# Nanobody mutations at the surface of a DUF971 protein

An aspartate, flanked on its strand by a leucine and a tryptophan, marked the middle of the binding site on this DUF971 domain-containing protein from Chloroflexota. All structures and binding effects here were predicted by a model, and experiments might show something different.

Target sequence, possibly one domain of the protein: MTVRQNPERVPGITLLRLEPDGIHAVWEDGHGSHYPYRFLRGNCPCAMCVLEGTNQRVVFEKDVPEDVIALDWMQVGRYAVQFLWSDAHETGIFTFQYLRHLDGELRG

Starting nanobody: QVQLQESGGGLVQAGGSLRLSCAASGNTFSEHAMGWYRQAPGKEREFVAAINPVGLTAYADSVKGRFTISRDNAKNTVYLQMNSLKPEDTAVYYCASPMLKYWGQGTQVTVSS

Folding the sequences together gives this model.
Amino acid sequence: MTVRQNPERVPGITLLRLEPDGIHAVWEDGHGSHYPYRFLRGNCPCAMCVLEGTNQRVVFEKDVPEDVIALDWMQVGRYAVQFLWSDAHETGIFTFQYLRHLDGELRG
Amino acid sequence: QVQLQESGGGLVQAGGSLRLSCAASGNTFSEHAMGWYRQAPGKEREFVAAINPVGLTAYADSVKGRFTISRDNAKNTVYLQMNSLKPEDTAVYYCASPMLKYWGQGTQVTVSS
Repeated sequence: MTVRQNPERVPGITLLRLEPDGIHAVWEDGHGSHYPYRFLRGNCPCAMCVLEGTNQRVVFEKDVPEDVIALDWMQVGRYAVQFLWSDAHETGIFTFQYLRHLDGELRG
Repeated sequence: QVQLQESGGGLVQAGGSLRLSCAASGNTFSEHAMGWYRQAPGKEREFVAAINPVGLTAYADSVKGRFTISRDNAKNTVYLQMNSLKPEDTAVYYCASPMLKYWGQGTQVTVSS
């Protein structure tokens, strides 16, 4: 479990849609994001993927099946989403702040 | 609430084919992934196949190339086409909406040698 309590005003997600090549998000500020499935799965923040109490990953994108997809998602609280992955992984909670951070990594 | 009803199970000889159906109630069927799971006697329930709302599919390695999952959103129905059946495919097959944690009652598939 990683940081999901950051109260800074990250825009909310107004649309989240599974697409053939990844996950599409539209934010309240009009920004659009696209997360390839393997990338997002490889950045799962849960305690099985990130060493508890640290930022050190133990599961990397290269360890994730190349054909992984998101099967489903559900909003958790006001600030996060949970995904169900085709490799049966479902323990990660992706905060909106974290998703916005990851979008920045993809762009730059 | 979602209710799931499986059908199409039965006895079939090895090498044969069978098609399972799962009728779902509720308007949220098309918005969520649907899947098939199976449980053989004395074993834990295991994943077989899933299909997400945009039609992408995933399969257990043991069934890839033999089983095909599909969905018909107009009929709120998900299917599992099972070809080249083997005795080790013998199990109770369950339809599920895994994110929402809804499960059907199961349908028996028995593959004789």

Residues were numbered sequentially along each chain, without an antibody numbering scheme. The aspartate, target D72, was held by the nanobody's CDR1 loop. CDR2 covered target L18, P20, Y37, I69 and L71, while CDR3 reached target W73, M74, L84 and E90. All mutations were in the binder, and each design was made from and compared with the running best, initially the starting nanobody.

## 1. H32Y/N52F

H32 in CDR1 packed against and hydrogen-bonded to target D72, while N52 in CDR2 bonded to the backbone of target A70 and touched L71. Replacing both with larger aromatics caused a large predicted loss. No reliable pose emerged, perhaps because the rings crowded the site and disrupted both bonds.

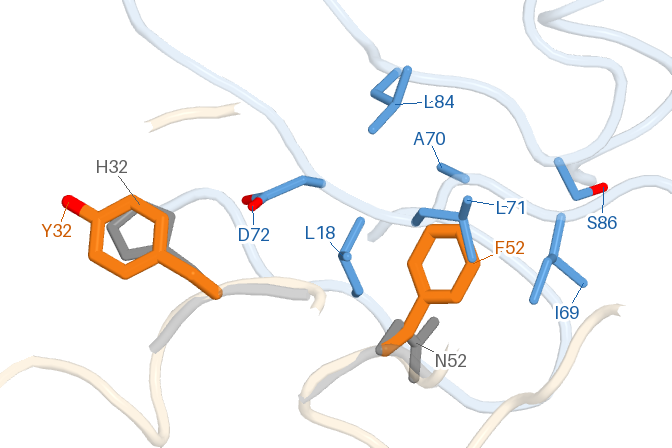
N52F/H32Y laid onto the earlier pose near target A70, L71 and D72, with old side chains gray, new ones orange and target residues blue. Only one of the repeated predictions is pictured each time, with dashes for its possible hydrogen bonds; the text goes by what most predictions agree on, which may be fewer bonds.

## 2. V54E

V54 in CDR2 rested against target L18. With glutamate there, predicted affinity was essentially unchanged. E54 made no lasting contact, and the binder lost its N52 bond to target A70 and its L56 contact with P20. CDR3 picked up contacts with target M74, Q82 and F83, which may have compensated.

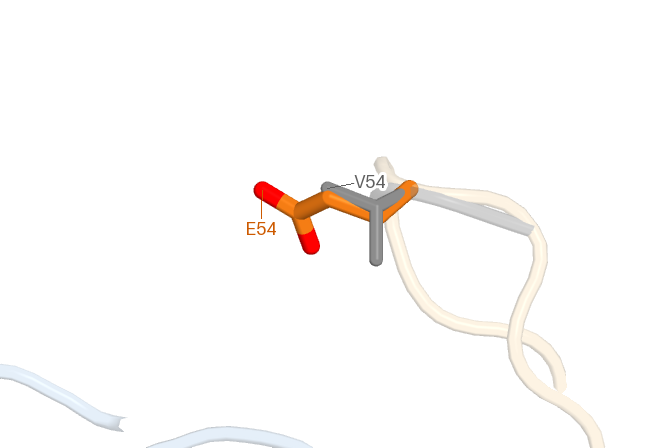
V54E with the old binder laid onto the new pose and no target residue near enough to draw.

## 3. P53W/T57V

Both CDR2 residues were peripheral, P53 grazing target L18 and L71, and T57 grazing I69. The pair left predicted affinity about level. W53 packed against target L18, D72 and W73, while V57 stayed marginal. The N52 backbone bond moved from target A70 to L71, and binder A50 and L56 each lost a contact, suggesting that the design traded one set of contacts for another.

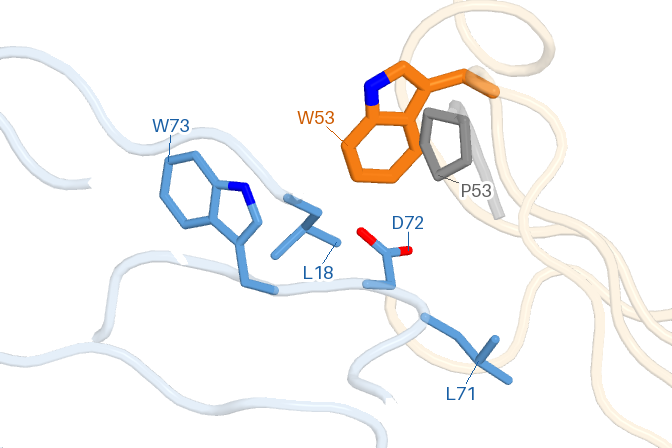
P53W with target L18, L71, D72 and W73.

## 4. N52V/M99V

N52 bonded to the target A70 backbone, and M99 in CDR3 lay across target D72, W73, M74 and L84. Two valines produced a large predicted loss, and the complex could not be placed reliably. Valine lacks both asparagine's amide and methionine's reach, so either mutation could have been responsible.

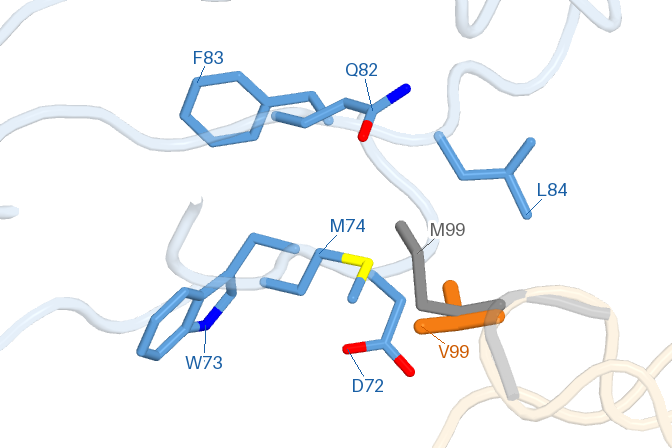
M99V with target D72, W73, M74 and L84.

## 5. P98D/K101V

In CDR3, P98 packed against target L84 and K101 formed a salt bridge with E90. Predicted affinity was lower with this pair. V101 had no steady partner, D98 only brushed target D72, and binder H32 and A33 lost their hydrogen bonds to D72. Extra packing by M99 and L100 apparently could not offset removing a positive charge and adding a negative one beside an acidic site.

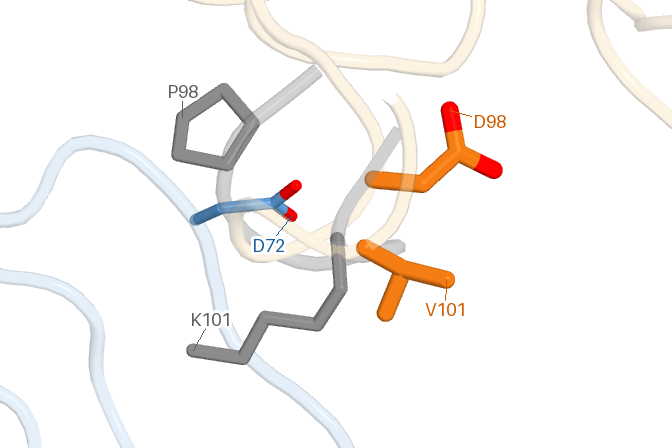
P98D/K101V near target D72, with the old binder laid onto the new pose.

## 6. A33P/L56M

A33 in CDR1 touched target L71 and D72 and bonded to D72 through its backbone, while L56 in CDR2 packed against target P20, Y37 and I69. The result was a large predicted loss, with no dependable pose. Proline has no backbone NH to donate, a plausible cause, although the methionine was not tested separately.

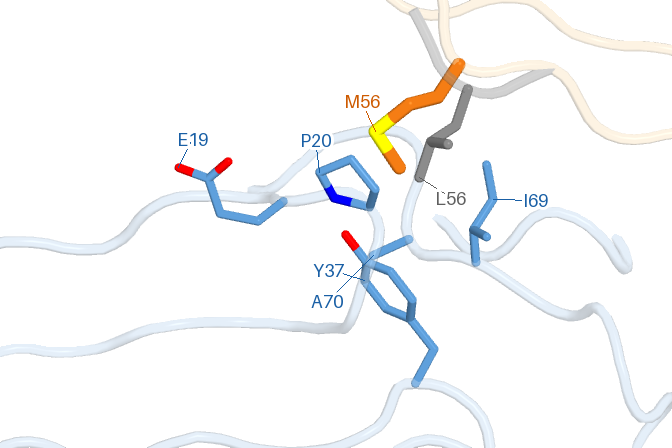
L56M with target P20, Y37 and I69.

## 7. H32Q/N52Q

Glutamine replaced both H32 and N52, the hydrogen-bonding partners of target D72 and A70. Predicted affinity was much lower, and the binder's position was uncertain. Glutamine can still form hydrogen bonds, so the result suggested that length and geometry mattered at one or both positions.

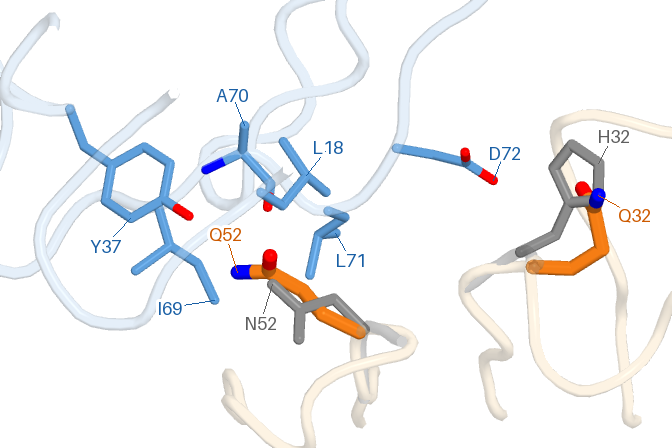
N52Q/H32Q laid onto the earlier pose near target A70, L71 and D72.

## 8. L56I/P98S

L56 sat against target P20, Y37 and I69, and P98 against target L84. A large predicted loss followed their replacement, leaving no trustworthy pose. Isoleucine branches closer to the backbone than leucine and may have fitted poorly, or serine may have loosened CDR3 and weakened its nonpolar contact.

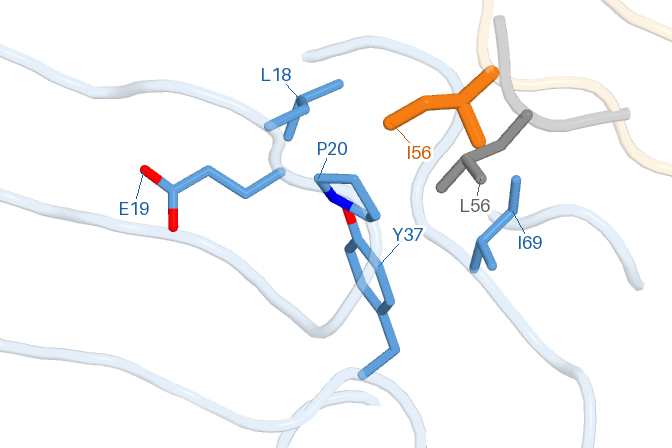
L56I with target P20, Y37 and I69.

## 9. E31P/A58N

E31 in CDR1 only skimmed target D72, as A58 in CDR2 did target S86. The design showed a predicted loss and had no reliable pose. Such faint original contacts did not explain this, though proline might have distorted the loop carrying H32 and A33.

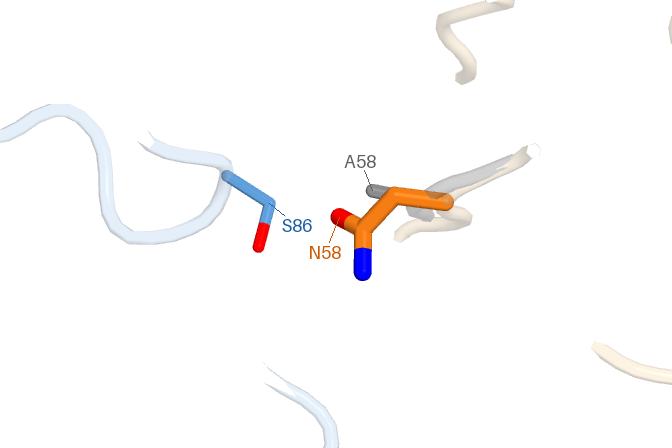
A58N with target S86.

## 10. N52W/M99I

N52 met target A70 and L71, and M99 spanned target D72, W73, M74 and L84. With tryptophan and isoleucine in their places, predicted affinity was far lower and the pose was unresolved. Tryptophan was probably too bulky to reproduce the backbone bond, and the shorter, branched isoleucine may have added to the cost.

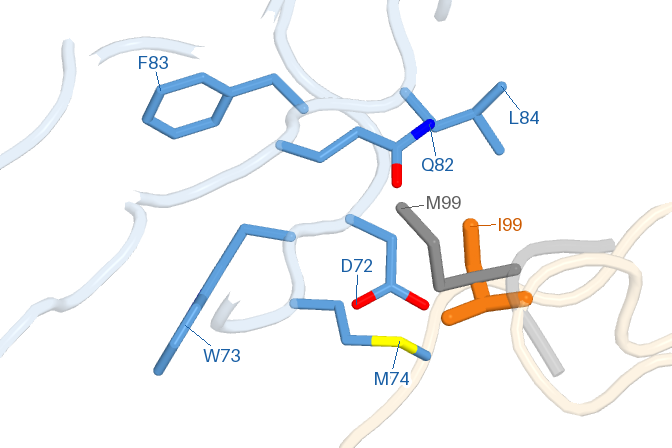
M99I laid onto the earlier pose near target D72, W73, M74 and L84.

## 11. A33Y/T57V

A33 lay close against target L71 and D72, whereas T57 scarcely reached I69. This pair gave a large predicted loss and no credible pose. T57V had been tolerated in design 3, so the likelier cause was a tyrosine ring in a space suited to a methyl group.

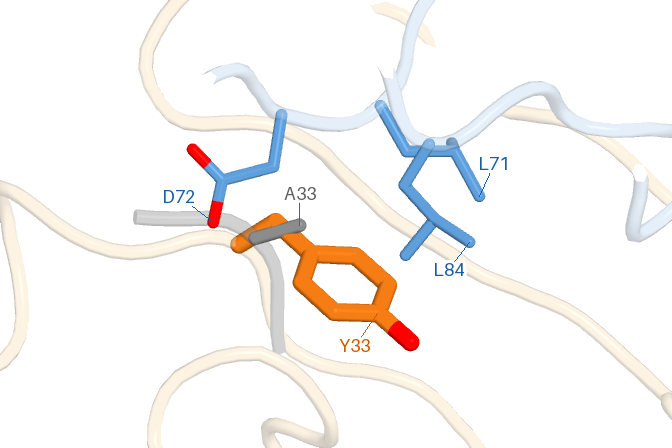
A33Y with target L71, D72 and L84.

## 12. L56K/L100I

L56 contacted target P20, Y37 and I69, while L100 in CDR3 lightly touched M74. Predicted affinity was lower after the two mutations. I100 packed against target M74, but K56 retained only I69, and N52 lost its bond to target A70. A charged side chain probably suited this largely nonpolar patch less well than leucine.

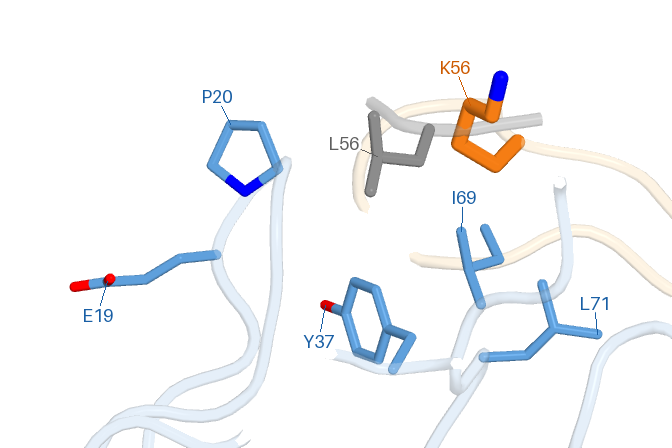
L56K with target P20, Y37 and I69.

## 13. V54I

V54 packed against target L18 alone. Lengthening it by one carbon brought a predicted gain, and this design became the running best. I54 kept target L18 and also reached E19 and P20. The added carbon likely buried more surface at the edge of the site while preserving valine's branching.

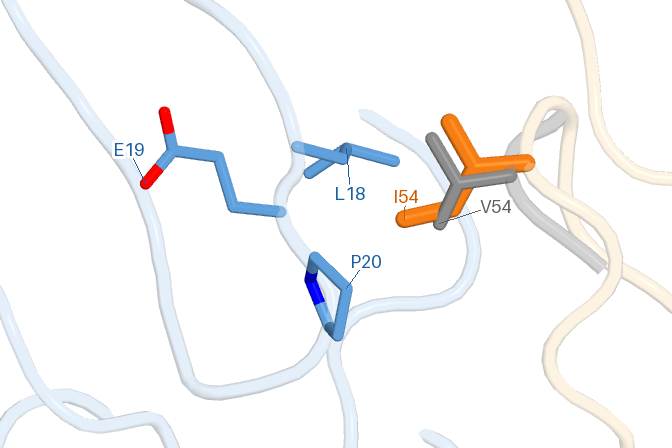
V54I with target L18, E19 and P20.

## 14. N52H/M99F

In the running best, N52 touched target L18 and L71 and bonded to A70, while M99 covered target D72, W73, M74, F83 and L84. Introducing two rings led to a large predicted loss, without a dependable pose. Histidine may have missed the backbone bond, or rigid phenylalanine may have fitted less closely than methionine.

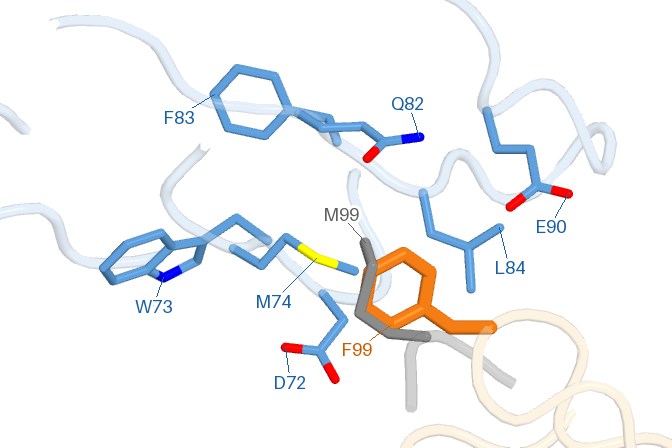
M99F with target D72, W73, M74, F83 and L84.

## 15. I54D/K101H

I54 packed along target L18, E19 and P20, and K101 paired with target E90. The outcome was a predicted loss. D54 and H101 only grazed target L18 and E90, respectively. Binder N52 and L56 lost their contacts with target A70 and Y37, although L100 gained M74. Giving up isoleucine's packing and the salt bridge could each have contributed.

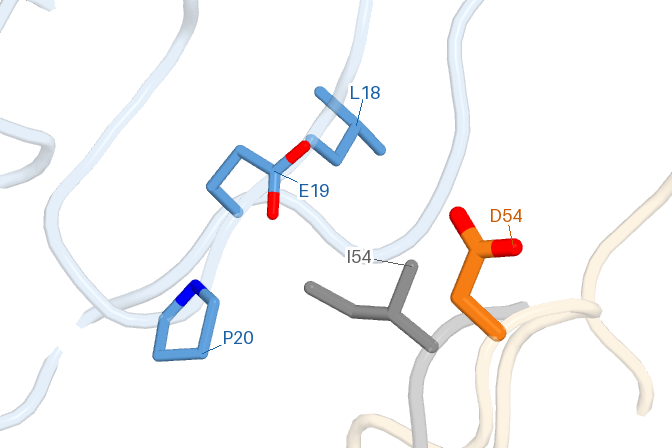
I54D with target L18, E19 and P20.

## 16. P53S/L100W

P53 now packed against target L18, and L100 made only faint contact with M74. Predicted affinity was higher with this pair, which joined V54I in the running best. S53 merely brushed target L18, as W100 did D72, so direct contacts did not explain the gain. A change in loop shape was possible, but neither mutation was tested alone.

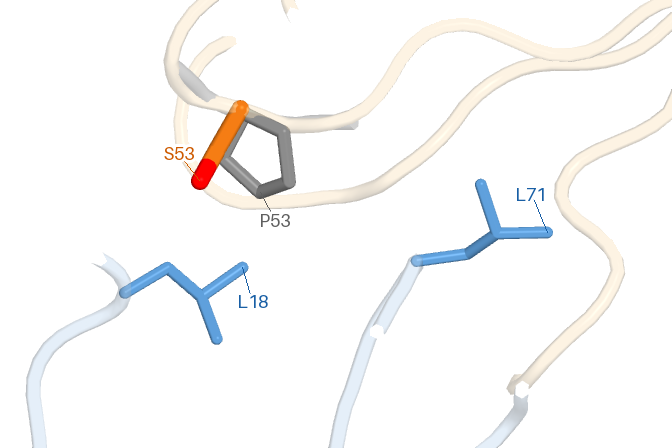
P53S with target L18 and L71.

## 17. H32N/M99F

H32 hydrogen-bonded to target D72, and M99 lay over target D72, W73, M74, F83 and L84. Together the mutations gave a predicted loss. N32 hardly reached D72, while F99 kept most of methionine's contacts, exchanging target F83 for Q82. The missing hydrogen bond was the more evident explanation, though a cost from phenylalanine could not be excluded.

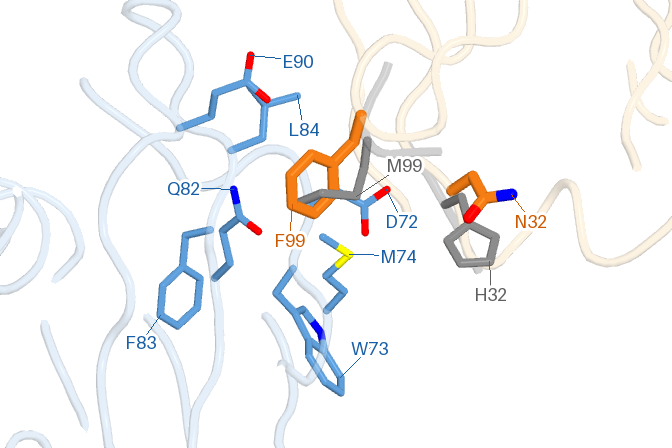
M99F/H32N with target D72, W73, M74, Q82, F83 and L84.

## 18. N52V

N52 packed against target L18 and L71 and bonded to the A70 backbone. Valine alone caused a large predicted loss, and no reliable pose was found. Because valine is similar in size, bulk was an unlikely explanation. Together with the earlier replacements at this position, the result pointed to a need for a short, precisely placed amide.

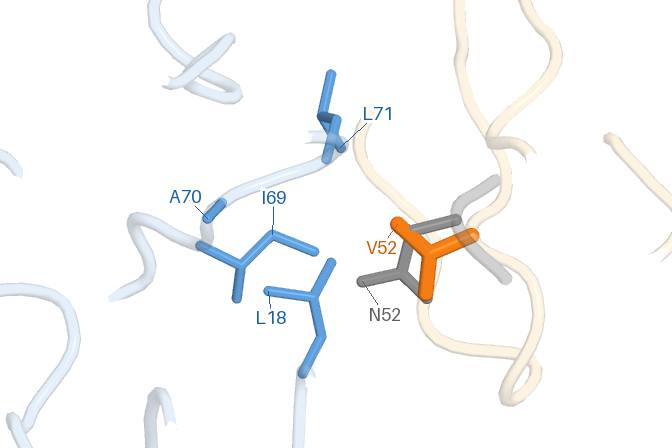
N52V with target L18, I69, A70 and L71.

## 19. A58L

A58 lay just within reach of target S86. With leucine there, predicted affinity was lower. L58 packed against S86 and binder M99 added target Q82, but L56 lost target Y37. The larger side chain may have shifted CDR2, exchanging useful packing for a less favorable contact with a polar serine.

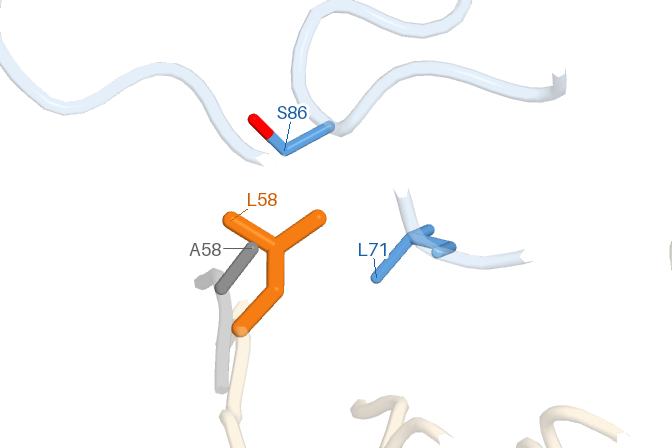
A58L with target L71 and S86.

## The best design and what the target favored

Design 16 was the best overall. It carried P53S/V54I/L100W, had a confidently modelled interface and showed a large predicted gain over the starting nanobody.

Final sequence: QVQLQESGGGLVQAGGSLRLSCAASGNTFSEHAMGWYRQAPGKEREFVAAINSIGLTAYADSVKGRFTISRDNAKNTVYLQMNSLKPEDTAVYYCASPMWKYWGQGTQVTVSS

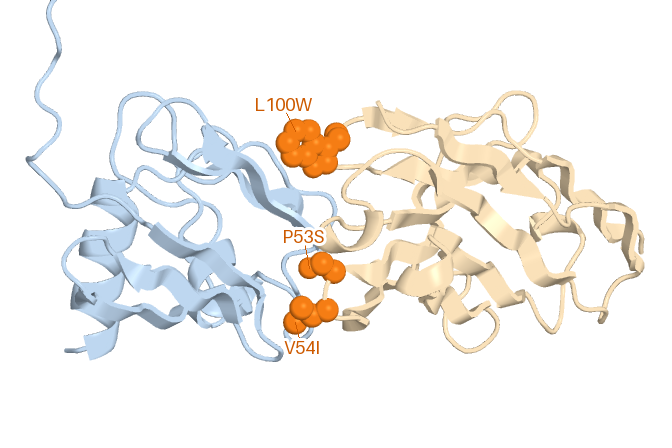
The final complex, with the target pale blue, the binder pale orange and side chains that differ from the start as orange spheres.

The predictions favored a binder that hydrogen-bonded to the middle of the site and packed nonpolar side chains on either side. H32 and the backbone of a small A33 held target D72, while A33 and A50 lay against target L71. N52, bonded to the target A70 backbone, had the clearest support: every design that replaced it showed a large predicted loss, including one with no other mutation.

On one side, the predictions favored isoleucine at binder position 54 against target L18, E19 and P20, and leucine at 56 against P20, Y37 and I69. On the other, they favored a long, flexible M99 across the target strands, P98 against L84 and a positive K101 opposite E90. Evidence for positions 32, 33, 56, 98, 99 and 101 came only from paired mutations, and S53 and W100 were likewise supported only together.

The predictions argued against replacing N52, putting bulk or proline at 33, placing charge at 56 or 98, and enlarging A58. Added contacts tended not to help when existing hydrogen bonds or packing were lost. The only predicted gain traceable to a single mutation came from slightly extending a nonpolar contact that was already there.